Interviewer: A phenylalanine on a loop of our target, a lipocalin-like domain-containing protein, lies against the second helix of a 64-residue minibinder.

The target sequence is: MLLLGLFCGCTHTETVVYTPPQNIETLIAGDSTKVWKLAKRFNGATRMNMEGCFMSYRQSFTRSKTVSDTNGLHKNCGESVVGQWEITADSIGHHYIKIKSDQYPSLLNQPQDFKLFKILYASQDSLQLSFVHNQFGTRRRITDLLVREDLVVEDRNFHH

The starting binder is: QEYDFTDAELDAVVERLANSLFGVYSMSYLSPEDQKEYRKIYRKMKKEFRKLGSRYLFRLLFLN

A model of the two together, with the target as the first chain:
């Protein structure tokens, strides 16, 4: 396994593979249902502001492989997504939460009914995911740092 | 619900989103080169909002 590239902003992060623990599904869904909230979001290396909908966003995973969020309960936050989740891996060994939803083609303007969220780190308290947004003519690598709902996060309402 | 933004509300929302994407309090904190890209993104956001309506704004930021 390659450890730290010596220097210098080199490409070592592109070869880093995180293997989740064997109990990954329990970490994500708990014993029956587990709720996650957004502690930080990054656009590339840039920490994004925690705007109202980001602050209210909650995502619930269940042992029965359902997933839902709370956006539709909040003004101007769009509709809630409901779907199914599973863990997948690619040939390189990266692991993903795959979320399948009949809403995705319309919501994301795409033919696929699923989206892959690469797992960068998972623990009892934290879930770090990475995925690509195609927004406003630009592909953006988004990194979400989620924490379990009941955790207190200092300076969560971050603004530059 | 409240899917109909006034022009002022649209500008305020787009400004907040652009500031968030570029990681700044306001555009004036960016270099001249980055201000050019900021203005380009700002214009694209407004165009998409007028086309798609405000009800899809946060969907594009959260899920896309």
């Amino acid at each position: 396994m390659l450890l730290l590239g010596l220097f210098c902003g080199c490409t070592h992060t592109e070869t880093v593979v995180y293997t989740p623990p064997q109990n990954i599904e329990t970490l994500i869904a708990g014993d029956s249902t587990k709720v996650w909230k957004l502690a930080k979001r990054f656009n590339g290396a840039t920490r994004m502001n925690m705007e109202g909908c980001f602050m209210s966003y909650r995502q619930s995973f269940t042992r029965s492989k359902t997933v839902s969020d709370t956006n539709g309960l909040h003004k101007n936050c769009g509709e809630s997504v409901v779907g199914q989740w599973e863990i997948t891996a690619d040939s390189i060994g990266h692991h993903y939460i795959k979320i399948k939803s009949d809403q995705y083609p319309s919501l994301l303007n795409q033919p696929q009914d699923f989206k892959l969220f690469k797992i960068l780190y998972a623990s009892q308290d934290s879930l770090q995911l990475s995925f690509v947004h195609n927004q406003f003519g630009t592909r953006r690598r988004i990194t979400d740092l989620l924490v379990r709902e009941d955790l207190v996060v200092e300076d969560r309402n971050f603004h530059h | 619900q409240e899917y109909d933004f006034t022009d002022a509300e649209l500008d305020a929302v787009v400004e907040r989103l652009a500031n968030s994407l570029f990681g700044v309090y306001s555009m004036s904190y960016l270099s001249p080169e980055d201000q050019k890209e900021y203005r380009k993104i700002y214009r694209k956001m407004k165009k998409e909002f007028r086309k798609l309506g405000s009800r899809y704004l946060f969907r594009l930021l959260f899920l896309n």

What else meets at this interface?

Designer: Besides that residue, target Phe136, the binder's first helix meets target Met48, Asn49 and Glu51, while its third covers a patch formed by target Cys53, Phe54 and Tyr57. All structures and binding changes here come from computation, not measurement.

Interviewer: Mutations always refer to the binder, and each variant is compared with the current lead, the best design so far. What does Leu63Glu do?

Designer: Predicted binding is about the same, so leucine stays. In the binder's tail, it only grazes target Leu108, Lys115 and His133. Glutamate hydrogen-bonds to target Tyr104 and, through its backbone, to Lys115. However, the pose shifts and binder Leu61 loses its backbone bond to target Arg41, perhaps offsetting the gains.

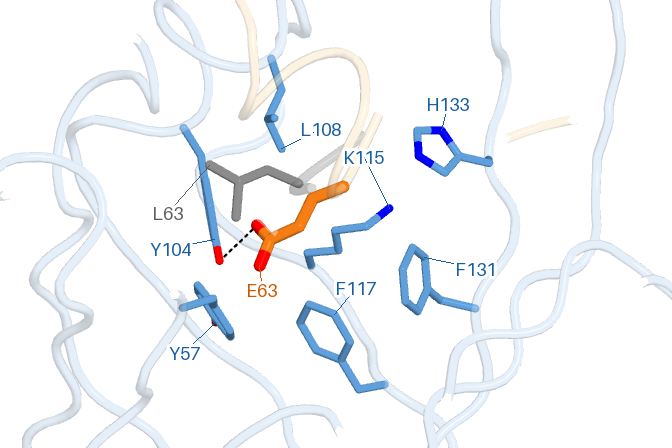
Leu63Glu near target Tyr104 and Lys115, with the old side chain gray, the new one orange and target residues blue. Dashes in these pictures mark polar contacts in a single prediction; only those that persist from model to model count as bonds in the text.

Interviewer: What about Asn19His, in the first helix?

Designer: It is inferior by the score. Asparagine has no steady target contact, and the variant cannot be placed reliably, so contacts don't explain the drop.

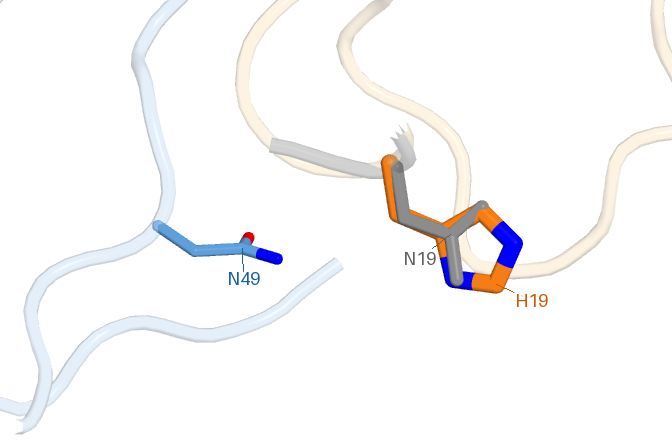
Asn19His beside target Asn49.

Interviewer: And Glu37Val, Glu48Tyr and Asn64Asp together?

Designer: Predicted binding is far weaker. In the current lead's second helix, Glu37 brushes target Thr138 and Glu48 rests on Phe136, while the binder's terminal Asn64 makes only light contacts. The variant has no trustworthy pose, and no single mutation can be blamed.

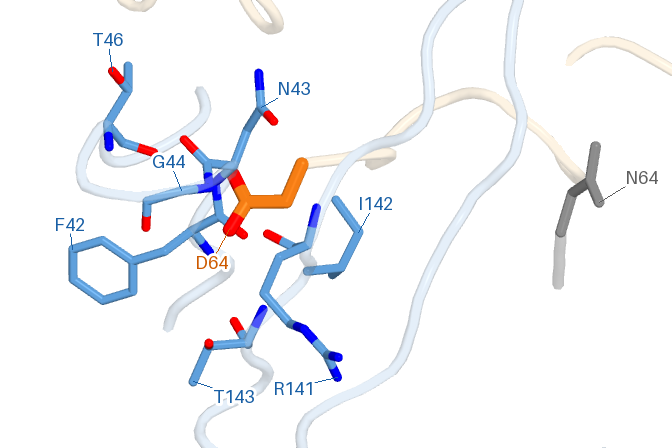
Asn64Asp, with the variant laid onto the earlier design's pose, near target Asn43, Thr46 and Arg141.

Interviewer: How does Lys44Glu fare?

Designer: Predicted binding is stronger, and this becomes the current lead. Both side chains lie against target Phe136 from the second helix, but binder Glu37 now hydrogen-bonds to target Thr138. Reversing the charge may settle the helix against that loop while preserving a short hydrocarbon stretch for the ring to touch.

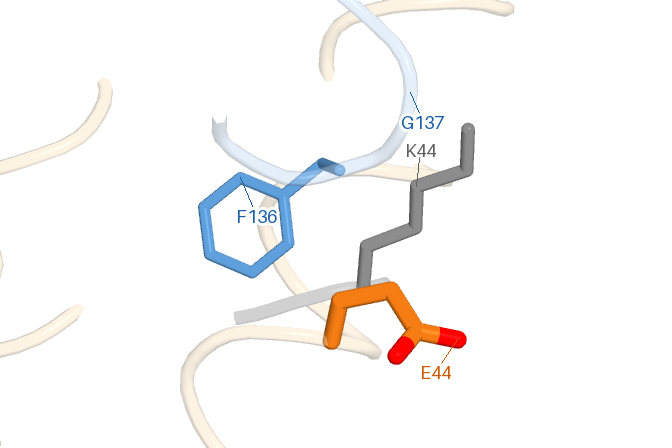
Lys44Glu with target Phe136 and Gly137.

Interviewer: What happens with Ser54Lys and Phe62Asn, in the third helix?

Designer: The pair is inferior by the score. Binder Ser54 touches target Asn76 and shares a backbone hydrogen bond with Gly78, whereas lysine only skims Asn76. Binder Phe62 sits against target Phe54 and Tyr57, and asparagine leaves both. A small polar group probably suits those rings poorly, though either mutation could be responsible.

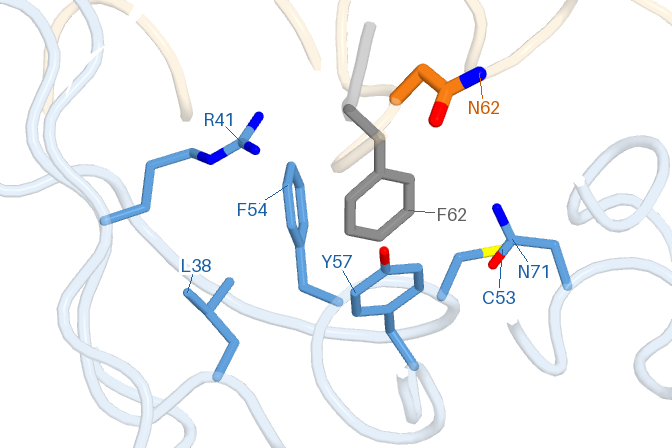
Phe62Asn with target Cys53, Phe54 and Tyr57.

Interviewer: And Phe5Tyr, Tyr56His and Phe62Met?

Designer: This variant is superior by the score, and all three carry forward. Methionine keeps the contacts with target Phe54 and Tyr57 and adds a backbone hydrogen bond to Arg41, suggesting that a flexible hydrophobic chain can stand in for a ring. Binder position 56 trades a faint touch on target Phe136 for packing against Leu107, while binder position 5 still just reaches target Asn76. The credit belongs to the group.

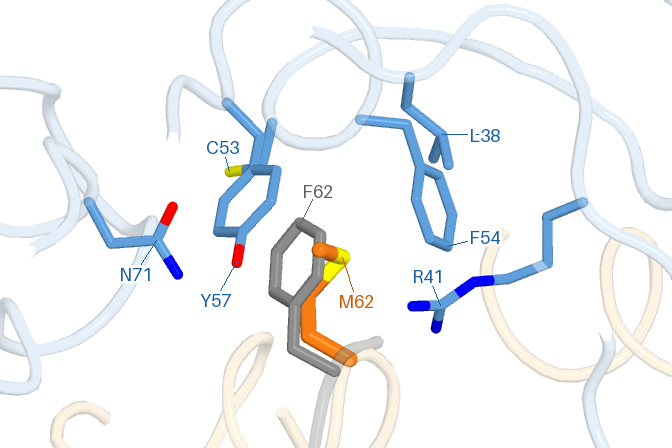
Phe62Met with target Arg41, Phe54 and Tyr57.

Interviewer: What do Ser20Ile and Leu61Tyr give?

Designer: Much weaker predicted binding. The hydroxyl of binder Ser20 bonds to the backbone of target Asn49. Isoleucine substitutes a bond between backbones and lies against target Asn49, Glu51 and Phe54. Tyrosine keeps leucine's contacts with target Arg41 and Phe54 and adds Phe136. These added contacts don't explain the loss, though removing one hydroxyl or burying another might be costly.

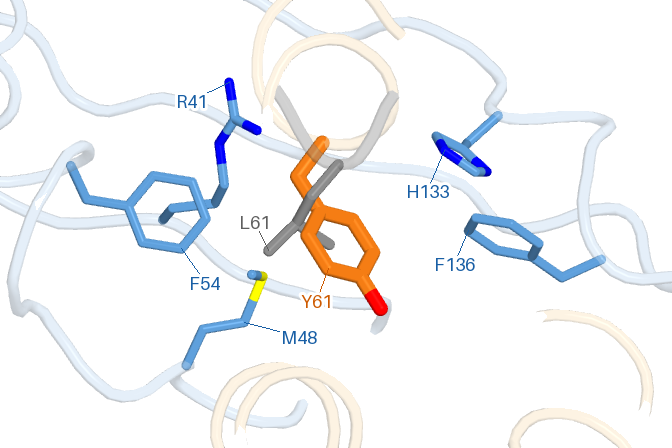
Leu61Tyr with target Met48, Phe54 and Phe136.

Interviewer: How about Ser20Tyr, Leu63Gln and Asn64Leu?

Designer: By the score, that is far inferior. In the current lead, Ser20 bonds to target Asn49, and binder Leu63 nestles against target Leu108, His133 and Gln135. Binder Asn64 hydrogen-bonds to target Tyr57, which a leucine side chain cannot do. The variant's placement is too uncertain to say which contacts survive.

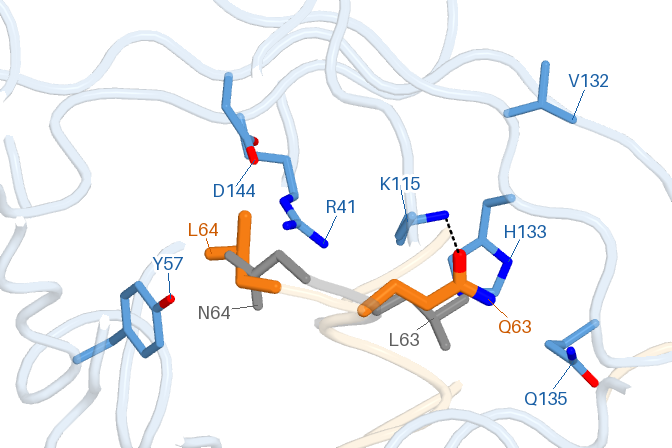
Asn64Leu and Leu63Gln with target Tyr57, His133 and Gln135.

Interviewer: And Tyr25Arg with Leu61Phe?

Designer: Predicted binding strengthens, and both join the current lead. In the loop after the first helix, arginine rests against target His160, which tyrosine hardly reaches. Binder Phe61 lacks leucine's backbone bond to target Arg41 but contacts Met48 as well as Phe54. A plain ring plausibly suits these nonpolar neighbours better than tyrosine does, although neither replacement appears alone.

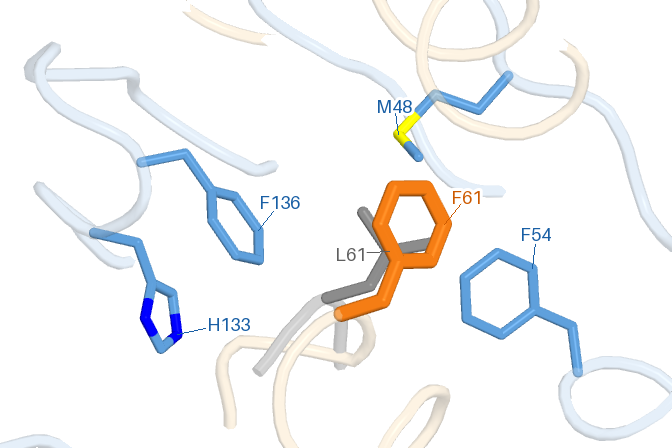
Leu61Phe with target Met48, Phe54 and His133.

Interviewer: What comes of Phe49Leu, Arg55Gln and Asn64Asp?

Designer: Predicted binding is weaker. Binder position 49 has no steady contact either way, and glutamine loses arginine's backbone bond with target Gly78. Binder Asn64 bonds to target Tyr57 and Tyr104 and lies against Phe117 and Phe131, but aspartate holds none of these. A charge may be unwelcome among those rings, consistent with the earlier variant containing Asn64Asp.

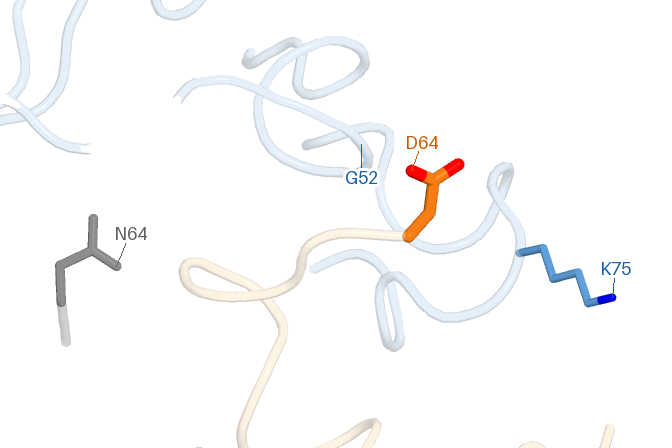
Asn64Asp, with the old binder laid onto the new pose, near target Gly52 and Lys75.

Interviewer: What about Gly23Ala, Glu44Ala and Phe49Tyr?

Designer: They are inferior by the score. In the binder's loop, Gly23 makes a backbone hydrogen bond to target His160, which alanine exchanges for simple packing. Binder Ala44 still touches target Phe136, and binder Tyr49 finds no steady partner. The lost bond or the lost negative charge could be the cost.

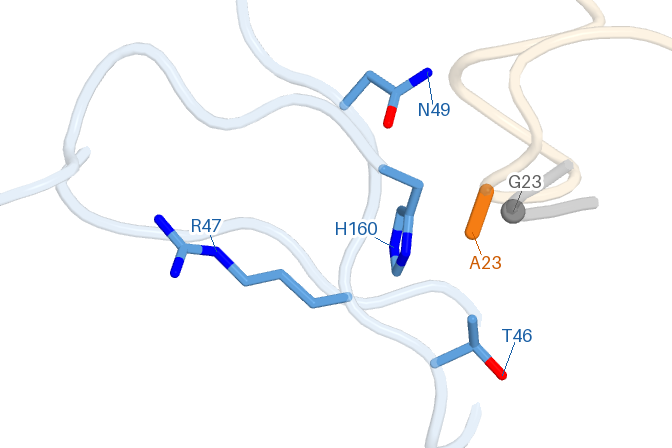
Gly23Ala with target Asn49 and His160.

Interviewer: And Leu21Val, Met62Ile and Asn64Val?

Designer: Predicted binding is far weaker. Binder Val21 keeps its backbone bond to target Asn43 but loses leucine's packing against Asn43 and Met48. Binder Ile62 stays on the aromatic patch without bonding to target Arg41, and binder Val64 gives up the bonds to target Tyr57 and Tyr104. All three replacements branch close to the backbone, which may restrict their reach and fit.

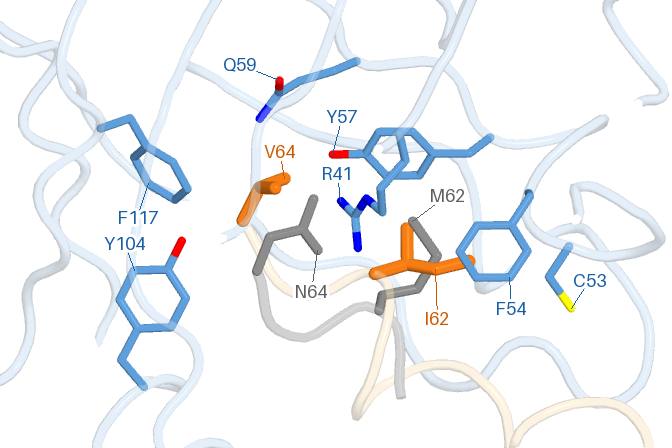
Asn64Val and Met62Ile with target Arg41, Tyr57 and Tyr104.

Interviewer: How do Leu10Ile, Ser54Ile and Phe58Gln compare?

Designer: The variant is superior by the score and becomes the current lead. Binder Ser54 has no steady contact by this stage, whereas isoleucine leans on target Asn76. Binder Gln58 keeps phenylalanine's contact with target Cys53 but not Cys77, and binder position 10 stays off the interface. Binder Arg55 and Arg59 also gain packing, so the third helix may sit better overall.

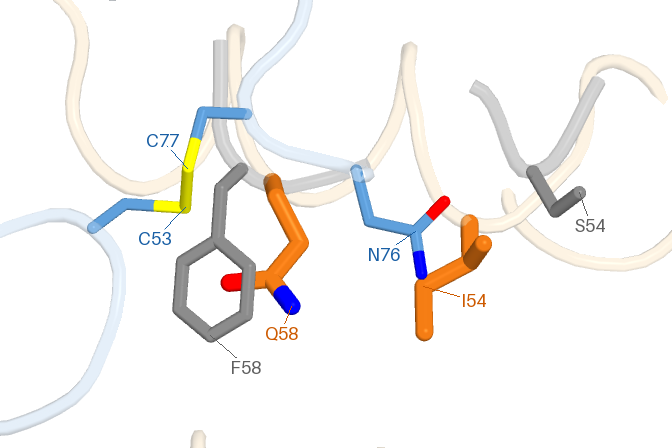
Phe58Gln and Ser54Ile with target Cys53, Asn76 and Cys77.

Interviewer: What do Tyr5Leu and Ile54Ala do?

Designer: They weaken predicted binding. Binder Tyr5 grazes target Asn76 and binder Ile54 rests against it, but neither replacement holds a contact. Binder Arg59 also leaves target Asn71. This fits the idea that position 54 benefits from nonpolar bulk, without isolating it.

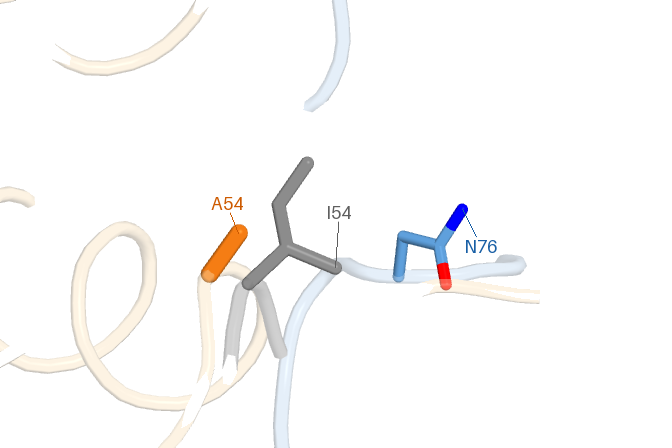
Ile54Ala beside target Asn76.

Interviewer: And Leu21Ile with Leu63Pro?

Designer: That pair is far inferior by the score. Isoleucine trades leucine's packing against target Asn43 and Met48 for Arg140. Proline replaces light tail contacts with packing against target Tyr57. The pose shifts, and binder Lys40 and Arg55 lose contacts. Proline's rigid backbone may redirect the tail, though this is also another setback involving Leu21.

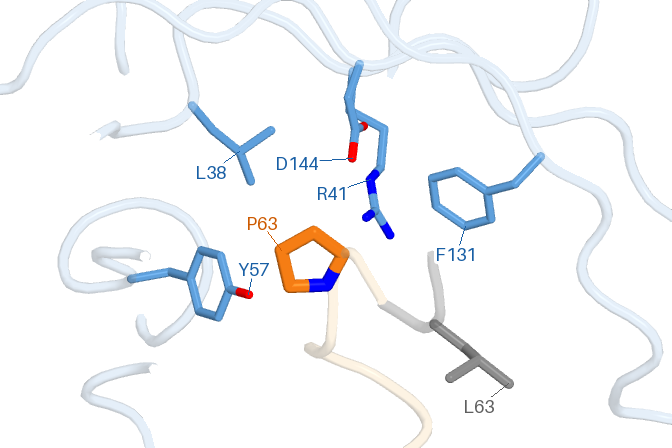
Leu63Pro, with the old binder laid onto the new pose, near target Arg41, Tyr57 and Phe131.

Interviewer: What about Phe22Trp and Lys40Arg?

Designer: Predicted binding comes out weaker. Either ring at binder position 22 only skims target Thr46. From the second helix, Lys40 bonds to the backbone of target Gly137 and lies along Gly137 and Thr138. Arginine bonds to the backbone of target Phe136 instead and loses that packing, so equal charge need not mean equal fit. Binder Gly23 also loses its bond to target His160.

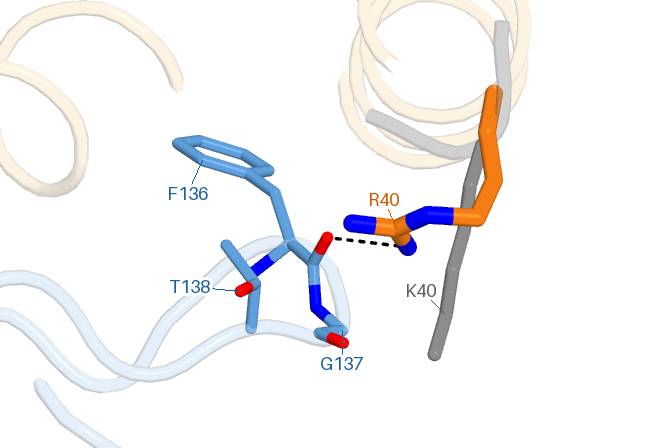
Lys40Arg with target Phe136, Gly137 and Thr138.

Interviewer: And Tyr5Arg, Ser20Asn and Gln58Ile?

Designer: The variant is roughly level by the score, so the current lead stands. Asparagine replaces serine's bond with hydrogen bonds to target Asn49 and Glu51, and isoleucine reaches target Cys77 as well as Cys53. Arginine loses tyrosine's faint touch on target Asn76, and contacts with target His160 and Asn71 lapse elsewhere. Gains and losses may cancel.

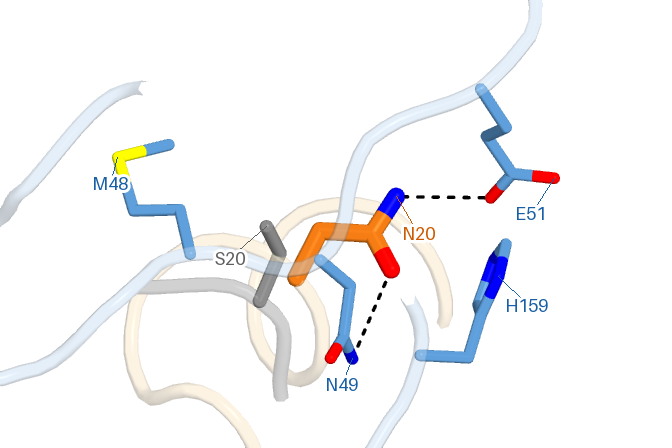
Ser20Asn with target Asn49 and Glu51.

Interviewer: How do Tyr3Glu and Arg55Ser fare?

Designer: Predicted binding is stronger, and both are kept. In the binder's opening loop, Tyr3 has no steady partner, while glutamate forms a salt bridge with target Lys75. Serine retains arginine's contact with target Asn76 but not Gly78. Binder Gln58 gains a bond to the backbone of target Asn76, and the backbone of binder Phe61 bonds to target His133. The charge pairing, a better seated helix or both may contribute.

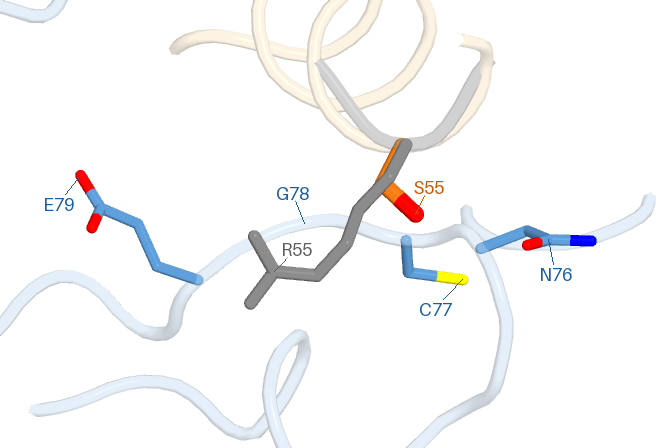
Arg55Ser with target Asn76, Cys77 and Gly78.

Interviewer: Which design comes out best overall?

Designer: That one, with far stronger predicted binding than the start. It carries Tyr3Glu, Phe5Tyr, Leu10Ile, Tyr25Arg, Lys44Glu, Ser54Ile, Arg55Ser, Tyr56His, Phe58Gln, Leu61Phe and Phe62Met.

Its sequence is: QEEDYTDAEIDAVVERLANSLFGVRSMSYLSPEDQKEYRKIYREMKKEFRKLGISHLQRLFMLN

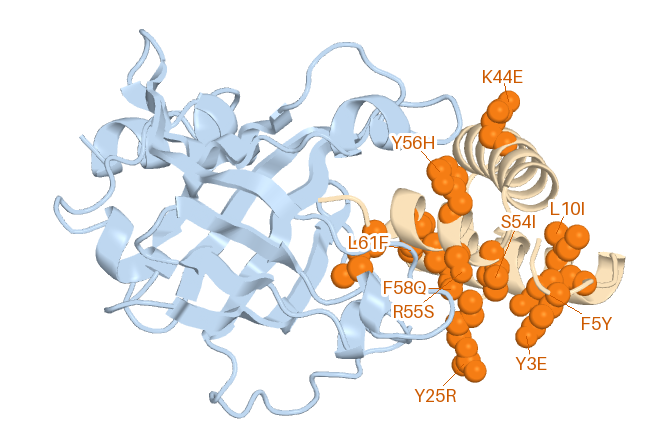
The whole final complex, with the target pale blue, the binder pale orange and side chains that differ from the start as orange spheres.

Interviewer: So what does this target want from a binder?

Designer: The predictions favor a hydrophobic end to the third helix, with binder Phe61 against target Met48, Phe54 and Phe136, and binder Met62 against target Cys53, Phe54 and Tyr57. Just beyond, they favor the neutral amide of binder Asn64, which sits among aromatic rings while bonding to target Tyr57 and Asp144. On the first helix, they favor Leu21 reaching target Met48 and a small polar residue at binder position 20 beside target Asn49.

Around the target's Phe136 loop, the preferred binder residues are Lys40 and Glu44, the latter being the only gain traced to a single mutation. Elsewhere, the favored design pairs binder Glu3 with target Lys75, binder Ile54 with target Asn76, and binder Gly23 and Arg25 with target His160.

The binder changes to avoid come mostly from combined mutations, so each is tentative. The predictions disfavor histidine at 19, bulky residues at 20, valine or isoleucine at 21, tyrosine at 61, asparagine or isoleucine at 62, proline at 63, and an acidic or purely hydrophobic side chain at 64.